# Recognition of a bacterial DUF3791 protein by an antibody Fv

The target was a bacterial DUF3791 domain-containing protein. Its binding site consisted of glutamate-rich helices and a connecting loop that mixed hydrophobic and polar side chains.

Target sequence: MNANPILLQKKYARVIEAFAQKAGLTLDNALDYFYHSEVYRLVREGVSDMHCMSDAYLADELMEEYQNG

Starting Fv: VH: QVKLVESGGGVVQPGRSLRLSCEASGFRKRDKFTHWVRQAPGKGLEWVAVITRKGSPKYYADSVKGRFTISRDNSKNTVFMQMDSLRAEDTAVYYCHRWDSTGSPYFDYWGQGTLVTVSS VL: DIQMTQSPSTLSASVGDRVTITCRASQSIDNFLAWYQQKAGKAPKLLIYKASNLLSGVPSRFSGSGSETDFTLTISSLQPDDVATYYCQQAYQVHKTFGQGTKVEIK

Folding the sequences together gives this model.
Amino acid sequence: MNANPILLQKKYARVIEAFAQKAGLTLDNALDYFYHSEVYRLVREGVSDMHCMSDAYLADELMEEYQNG
Amino acid sequence: QVKLVESGGGVVQPGRSLRLSCEASGFRKRDKFTHWVRQAPGKGLEWVAVITRKGSPKYYADSVKGRFTISRDNSKNTVFMQMDSLRAEDTAVYYCHRWDSTGSPYFDYWGQGTLVTVSS
Amino acid sequence: DIQMTQSPSTLSASVGDRVTITCRASQSIDNFLAWYQQKAGKAPKLLIYKASNLLSGVPSRFSGSGSETDFTLTISSLQPDDVATYYCQQAYQVHKTFGQGTKVEIK
Repeated sequence: MNANPILLQKKYARVIEAFAQKAGLTLDNALDYFYHSEVYRLVREGVSDMHCMSDAYLADELMEEYQNG
Repeated sequence: QVKLVESGGGVVQPGRSLRLSCEASGFRKRDKFTHWVRQAPGKGLEWVAVITRKGSPKYYADSVKGRFTISRDNSKNTVFMQMDSLRAEDTAVYYCHRWDSTGSPYFDYWGQGTLVTVSS
Repeated sequence: DIQMTQSPSTLSASVGDRVTITCRASQSIDNFLAWYQQKAGKAPKLLIYKASNLLSGVPSRFSGSGSETDFTLTISSLQPDDVATYYCQQAYQVHKTFGQGTKVEIK
């Protein structure tokens, strides 16, 4: 997941934007939430298949984490 | 006491069906993915299928696509694999596998396996 | 599909020897490479994830290295408990693939 840092950052930006729209958050608040989330941790560390999933799947998972917590 | 238990293996003729079960206990509901991995006698590991916690998406190895269907019943913490049109080359021990990703340290869990023998 | 090629297929070494197993991916998998150990009659056990991270409880004589396409598992001083078959697995895609395995034996 580190072959191209610019592509990884672009993916994260798309997930954050989708999450912000779902949750009714500003982009700054959505960004802060994402980078402290379990979703981000799993994608970063590659310990499950989360890093293989689509932007939409990740945004939905992040929304569920947000609603539960 | 996290545990995965496979069941449903047996001896069947080519062209018949079997349904495997993988019952999970001790996992939190936040486990994300369950895999089936098989191993033919004396051979290496082959990944077969995966299902997400929500039941979709699902993914299959090309060797089983169209014949095997992975599914789940979250009320029973059970993942199933319906195996149709079985062939001799499907003979293997079938394992279910998960990562426990709810915190550090990380663990992977495998069941003990269930043997499927397809012979005429 | 990403093919994983392991070498060697079988390895015989003495207790205390340094053992090296290699794994090559048919395309870049970044560092999403796992190593599994399987003892006869048992389910596999994860040793290393993300190319170089040891799971808790794995002896420090095990180490992993590599990135992109070329990866190595090293046992710095082979012990009798290390007799097993070792598999690499690409974890880059959801459609996982394993290497064919390396059987490690004691002379």

Residues are numbered sequentially along each chain, not by an antibody scheme. All structures and binding outcomes here were computed, and none was measured.

## The target's loop and flanking helices

The starting Fv served as the running best, and the first mutant combined heavy-chain T52→W with light-chain K96→R. The threonine had rested against target Y57, and the lysine had formed a salt bridge with target D49. Taken together, the mutations were predicted to disfavor binding strongly. No reliable pose emerged, so crowding by tryptophan was only a possible explanation.

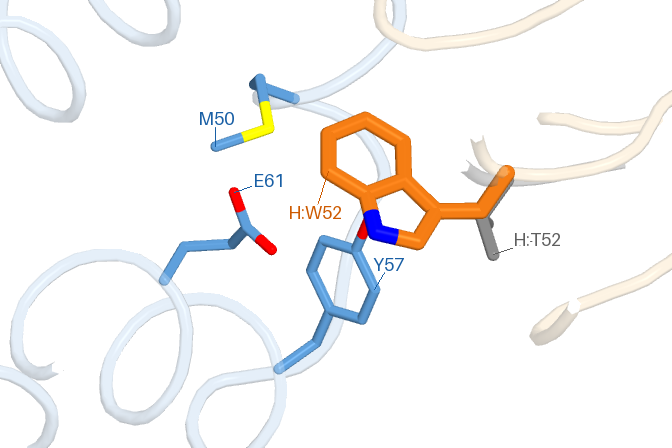
Heavy-chain T52→W overlaid on the earlier pose near target M50, Y57 and E61, with the old side chain gray, the new one orange and target residues blue. The close-ups each come from a single predicted structure, whose polar contacts are dashed; the text follows the consensus of the predictions, so the two can differ.

Heavy-chain S101→W and light-chain F32→Q replaced a serine with a backbone hydrogen bond to target R41 and a ring lying against target G46 and H51. In comparison to the running best, this binder showed a large loss of predicted affinity. Its placement was uncertain, and either added bulk or the missing ring could have been responsible.

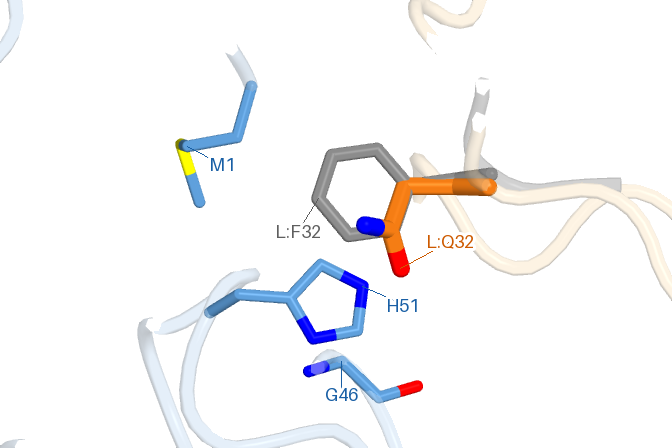
Light-chain F32→Q overlaid on the earlier pose near target M1, G46 and H51.

Light-chain F32→G removed the same ring, while light-chain D30→S changed a residue with no steady contact. The variant was expected to bind less avidly than the running best. The serine reached target A3 and light-chain K50 met target E45, but the glycine made no lasting contact. These gains probably could not replace aromatic packing against the loop.

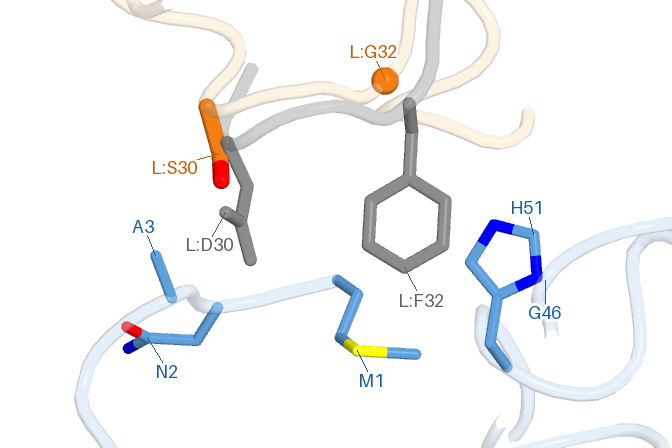
Light-chain D30→S and F32→G with target M1, N2, A3, G46 and H51.

Heavy-chain R53→N came with heavy-chain Y106→R. The original arginine had paired with target E61 and E64, while the tyrosine had hydrogen-bonded to target R41 and covered R41, E45 and V47. The model suggested that the pair left affinity far lower than before. No dependable pose was found, although losing both salt bridges and a broad ring was plausibly costly.

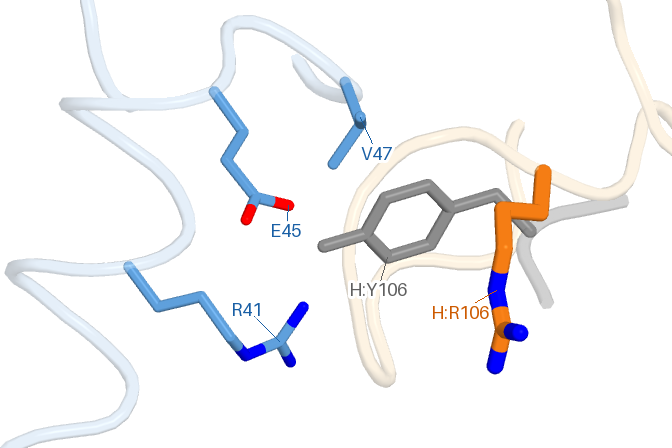
Heavy-chain Y106→R overlaid on the earlier pose near target R41, E45 and V47.

Heavy-chain Y106→F took only the hydroxyl from that tyrosine, and heavy-chain R30→Q removed the charge paired with target E38. Modelled in complex with the target, this variant was seemingly a weaker binder. Its contacts remained uncertain, but phenylalanine's inability to form a side-chain hydrogen bond may have contributed.

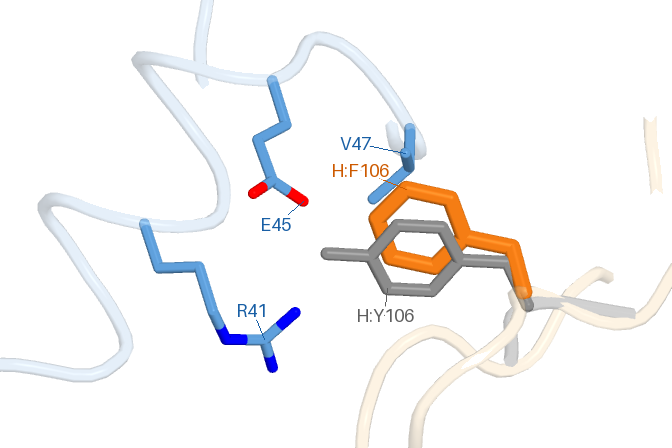
Heavy-chain Y106→F overlaid on the earlier pose near target R41, E45 and V47.

## Around target Y57, V47 and H51

Heavy-chain T52→A and W99→F shrank the side chains touching target Y57 and V47, respectively. The computed change in binding was a large decrease. With no trustworthy pose, reduced packing at either site was a tentative explanation.

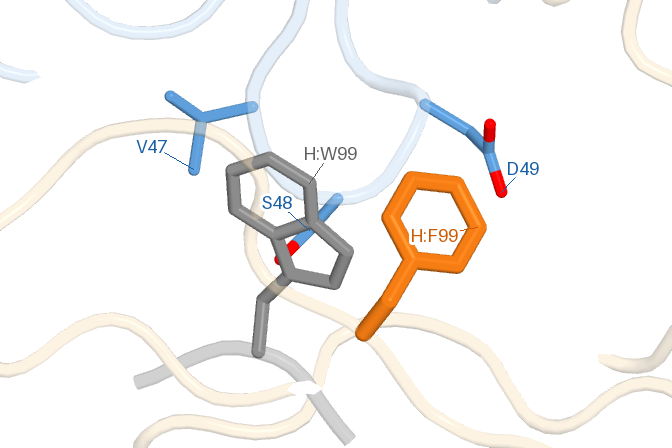
Heavy-chain W99→F with target V47, S48 and D49.

Heavy-chain T52→W returned alongside heavy-chain S101→K, altering the partners of target Y57 and R41. As a pair, they appeared in the model to disfavor binding strongly. The complex could not be placed reliably. Both mutants with this tryptophan had fared poorly, suggesting limited room, although neither isolated it.

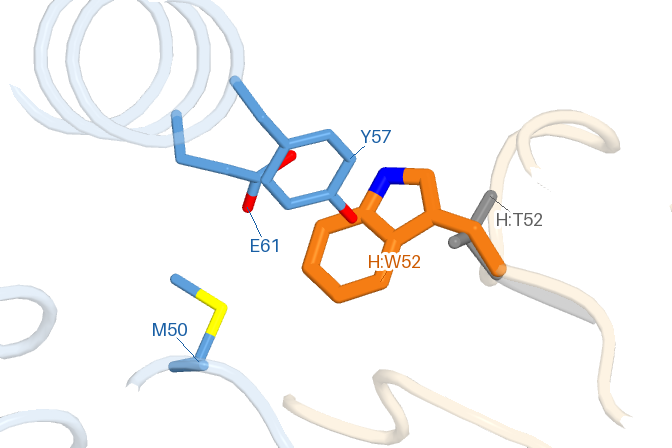
Heavy-chain T52→W overlaid on the earlier pose near target M50, Y57 and E61.

Still on the starting Fv, heavy-chain T52→D and light-chain F32→Y changed the threonine beside target Y57 and the ring against target G46 and H51. In comparison to the running best, this binder showed a gain in predicted affinity, and both mutations were carried forward.

The aspartate kept the packing against target Y57 and added a hydrogen bond to it, despite the like charge of target E61 nearby. The tyrosine preserved the ring's contacts. Heavy-chain F33 exchanged target S48 for Y57, heavy-chain R30 lost its bridge to target E38, and heavy-chain Y106 stopped packing against target R41. A short hydrogen-bond acceptor plausibly suited target Y57, though either mutation could have supplied the gain.

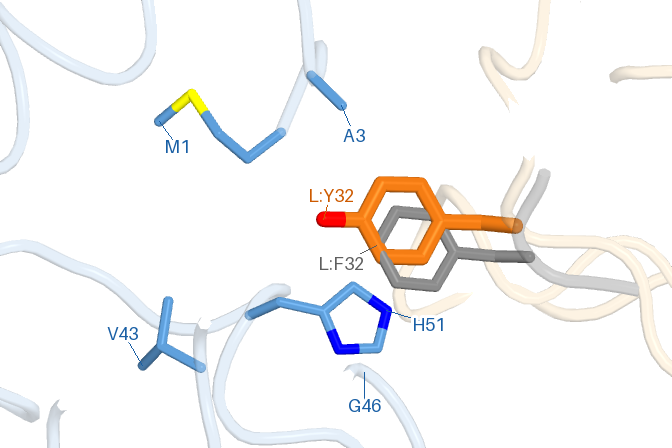
Light-chain F32→Y with target M1, A3, V43, G46 and H51.

## The acidic side chains and the loop's hydrophobic face

Heavy-chain H35→G and Y106→F removed groups that had hydrogen-bonded to the target, the histidine to D49 and the tyrosine by then to both R41 and E45. The variant was expected to bind far less avidly than the running best. No credible pose resulted. The loss of polar partners for charged target residues was a reasonable inference, consistent with the earlier Y106→F mutant.

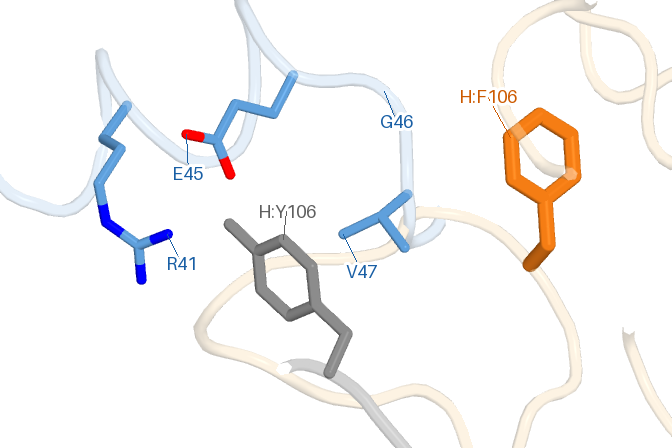
Heavy-chain Y106→F overlaid on the earlier pose near target R41, E45, G46 and V47.

Heavy-chain R53→H replaced the arginine bridging target E61 and E64, and light-chain Y92→Q replaced a ring that grazed target H51 and C52. The model suggested that they left affinity higher than before, and this mutant became the running best.

The histidine lay against target E61 and hydrogen-bonded to it, the glutamine remained peripheral, and light-chain V94 gained contact with target M53. Arginine was thus apparently dispensable here, perhaps because a compact polar ring fitted better. This also cast more suspicion on heavy-chain Y106→R in its earlier pairing with R53→N.

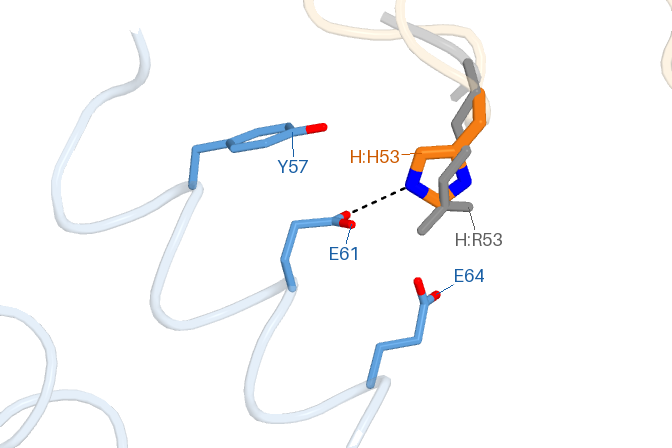
Heavy-chain R53→H with target Y57, E61 and E64.

Heavy-chain D31→I, W99→L and S104→D came together. Of the old residues, only the tryptophan had steadily touched the target, at V47. The modelled variant was seemingly a stronger binder, and all three mutations were retained.

Leucine maintained the contact with target V47, the other two positions still lacked steady partners, and heavy-chain R30 gained a salt bridge with target E64. An aliphatic side chain apparently sufficed against valine, so the earlier heavy-chain W99→F mutant may have suffered from its accompanying T52→A. The contacts did not establish which of the three helped.

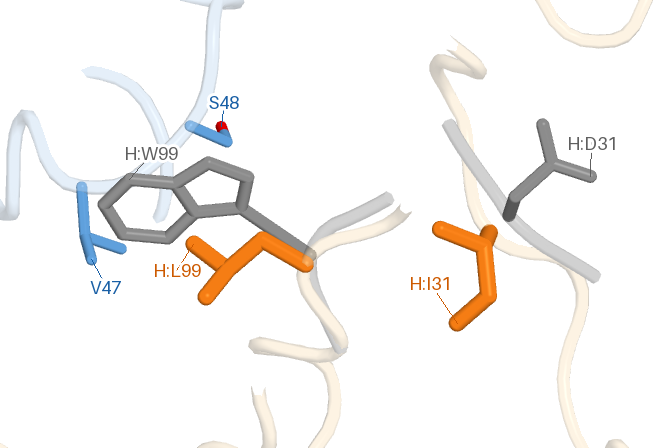
Heavy-chain W99→L and D31→I with target V47 and S48.

## Around target C52 and M53

Light-chain Q92→K and V94→F changed residues that only brushed the target, the glutamine at H51 and C52 and the valine at C52 and M53. Predicted binding decreased sharply. In the new pose, the lysine hydrogen-bonded to the backbone of target E45 and made a backbone-to-backbone bond with target S48. The phenylalanine met target D49 through packing and a backbone hydrogen bond. Heavy-chain P57 reached target M53, while heavy-chain F33 lost target Y57. The new contacts may have come at the expense of a better overall fit.

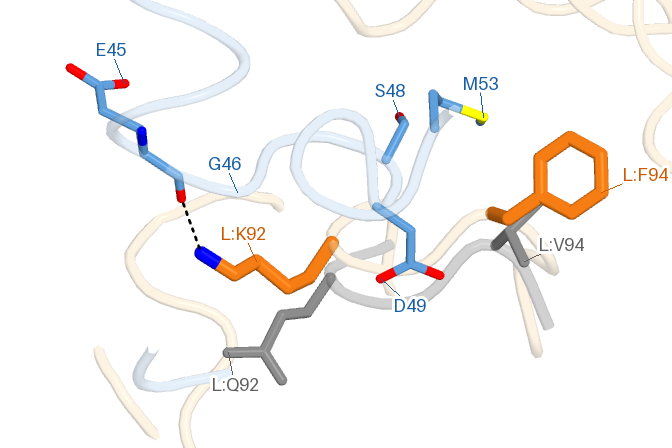
Light-chain Q92→K and V94→F with target E45, G46, S48, D49 and M53, the old binder overlaid on the new pose.

Light-chain Q92→K was then paired with heavy-chain S56→T. The glutamine had skimmed target H51 and C52, and the serine target Y57. Taken together, these mutations were predicted to disfavor binding strongly. No pose was reliable enough to explain why, although the recurring lysine was a suspect.

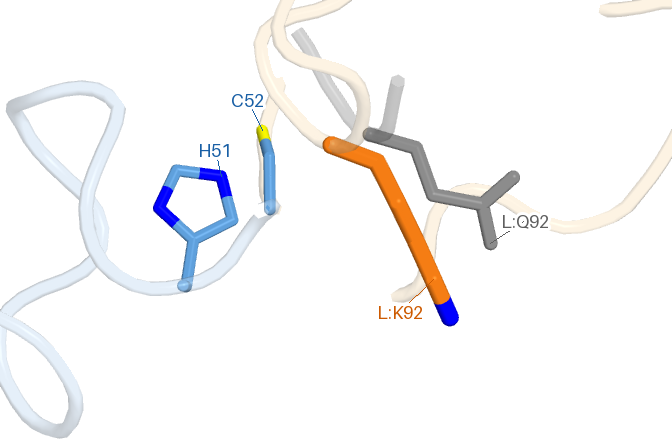
Light-chain Q92→K overlaid on the earlier pose near target H51 and C52.

Light-chain D30→S and V94→F altered glancing contacts, the first with target N4 and the second with target C52 and M53. In comparison to the running best, the binder showed a large loss of computed affinity. The serine grazed target A3, and the phenylalanine covered target D49, C52 and M53. However, heavy-chain K32 and F33 lost their packing against target M50 and Y57, respectively. As before, the larger ring may have unseated the heavy chain.

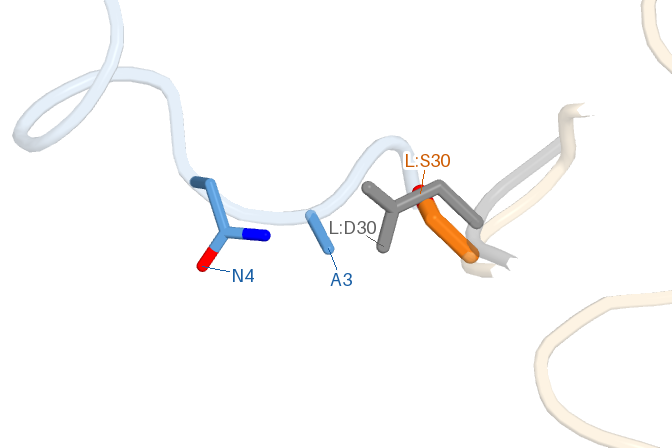
Light-chain D30→S with target A3 and N4.

Heavy-chain F33→L replaced a ring spanning target D49, M50, M53 and Y57, while heavy-chain T102→E changed a residue at the fringe of target E38 and R41. The model suggested that they left affinity far lower than before. Leucine kept the ring's partners except target Y57, and the glutamate sat near the like charge of target E38. Heavy-chain L99 gained target S48, but heavy-chain H53 lost its hold on target E61. Shorter reach and charge repulsion could both have contributed.

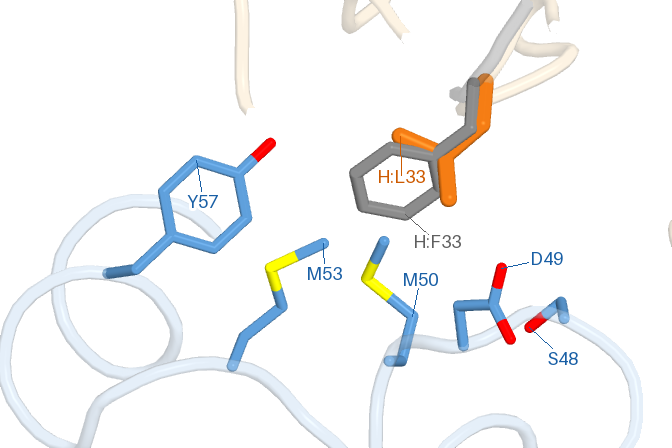
Heavy-chain F33→L with target S48, D49, M50, M53 and Y57.

## The interface as a whole

The best design carried heavy-chain D31→I, T52→D, R53→H, W99→L and S104→D with light-chain F32→Y and Y92→Q. It was predicted to bind far better than the starting Fv, with a confidently modelled interface.

Final Fv: VH: QVKLVESGGGVVQPGRSLRLSCEASGFRKRIKFTHWVRQAPGKGLEWVAVIDHKGSPKYYADSVKGRFTISRDNSKNTVFMQMDSLRAEDTAVYYCHRLDSTGDPYFDYWGQGTLVTVSS VL: DIQMTQSPSTLSASVGDRVTITCRASQSIDNYLAWYQQKAGKAPKLLIYKASNLLSGVPSRFSGSGSETDFTLTISSLQPDDVATYYCQQAQQVHKTFGQGTKVEIK

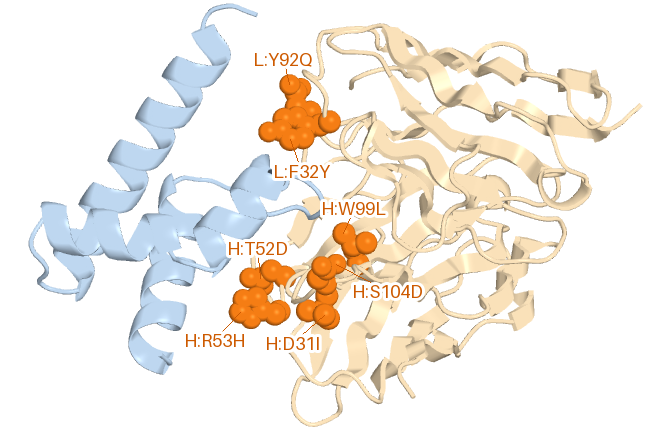
The final complex, with the target pale blue, the binder pale orange and side chains differing from the start as orange spheres.

The predictions favored aromatic packing along the target's loop and its flanks: heavy-chain F33 across D49, M50, M53 and Y57, light-chain Y32 against H51, and heavy-chain Y106 over V47, with hydrogen bonds to R41 and E45. Heavy-chain L99 and light-chain Y49 added hydrophobic cover for target V47.

They also favored compact polar residues at heavy-chain positions 52 and 53, hydrogen-bonding to target Y57 and E61. The target's acidic groups kept complementary partners: heavy-chain H35 and light-chain K96 for D49, heavy-chain K32 and K54 for E61, and heavy-chain R30 for E64.

In the heavy chain, the predictions argued against tryptophan or alanine at 52, removing the Y106 hydroxyl, and placing an acid beside target E38. In the light chain, they argued against losing the ring at 32 and against serine at 30, lysine at 92 or phenylalanine at 94. Because every mutant carried several mutations, each single-position preference remained an inference.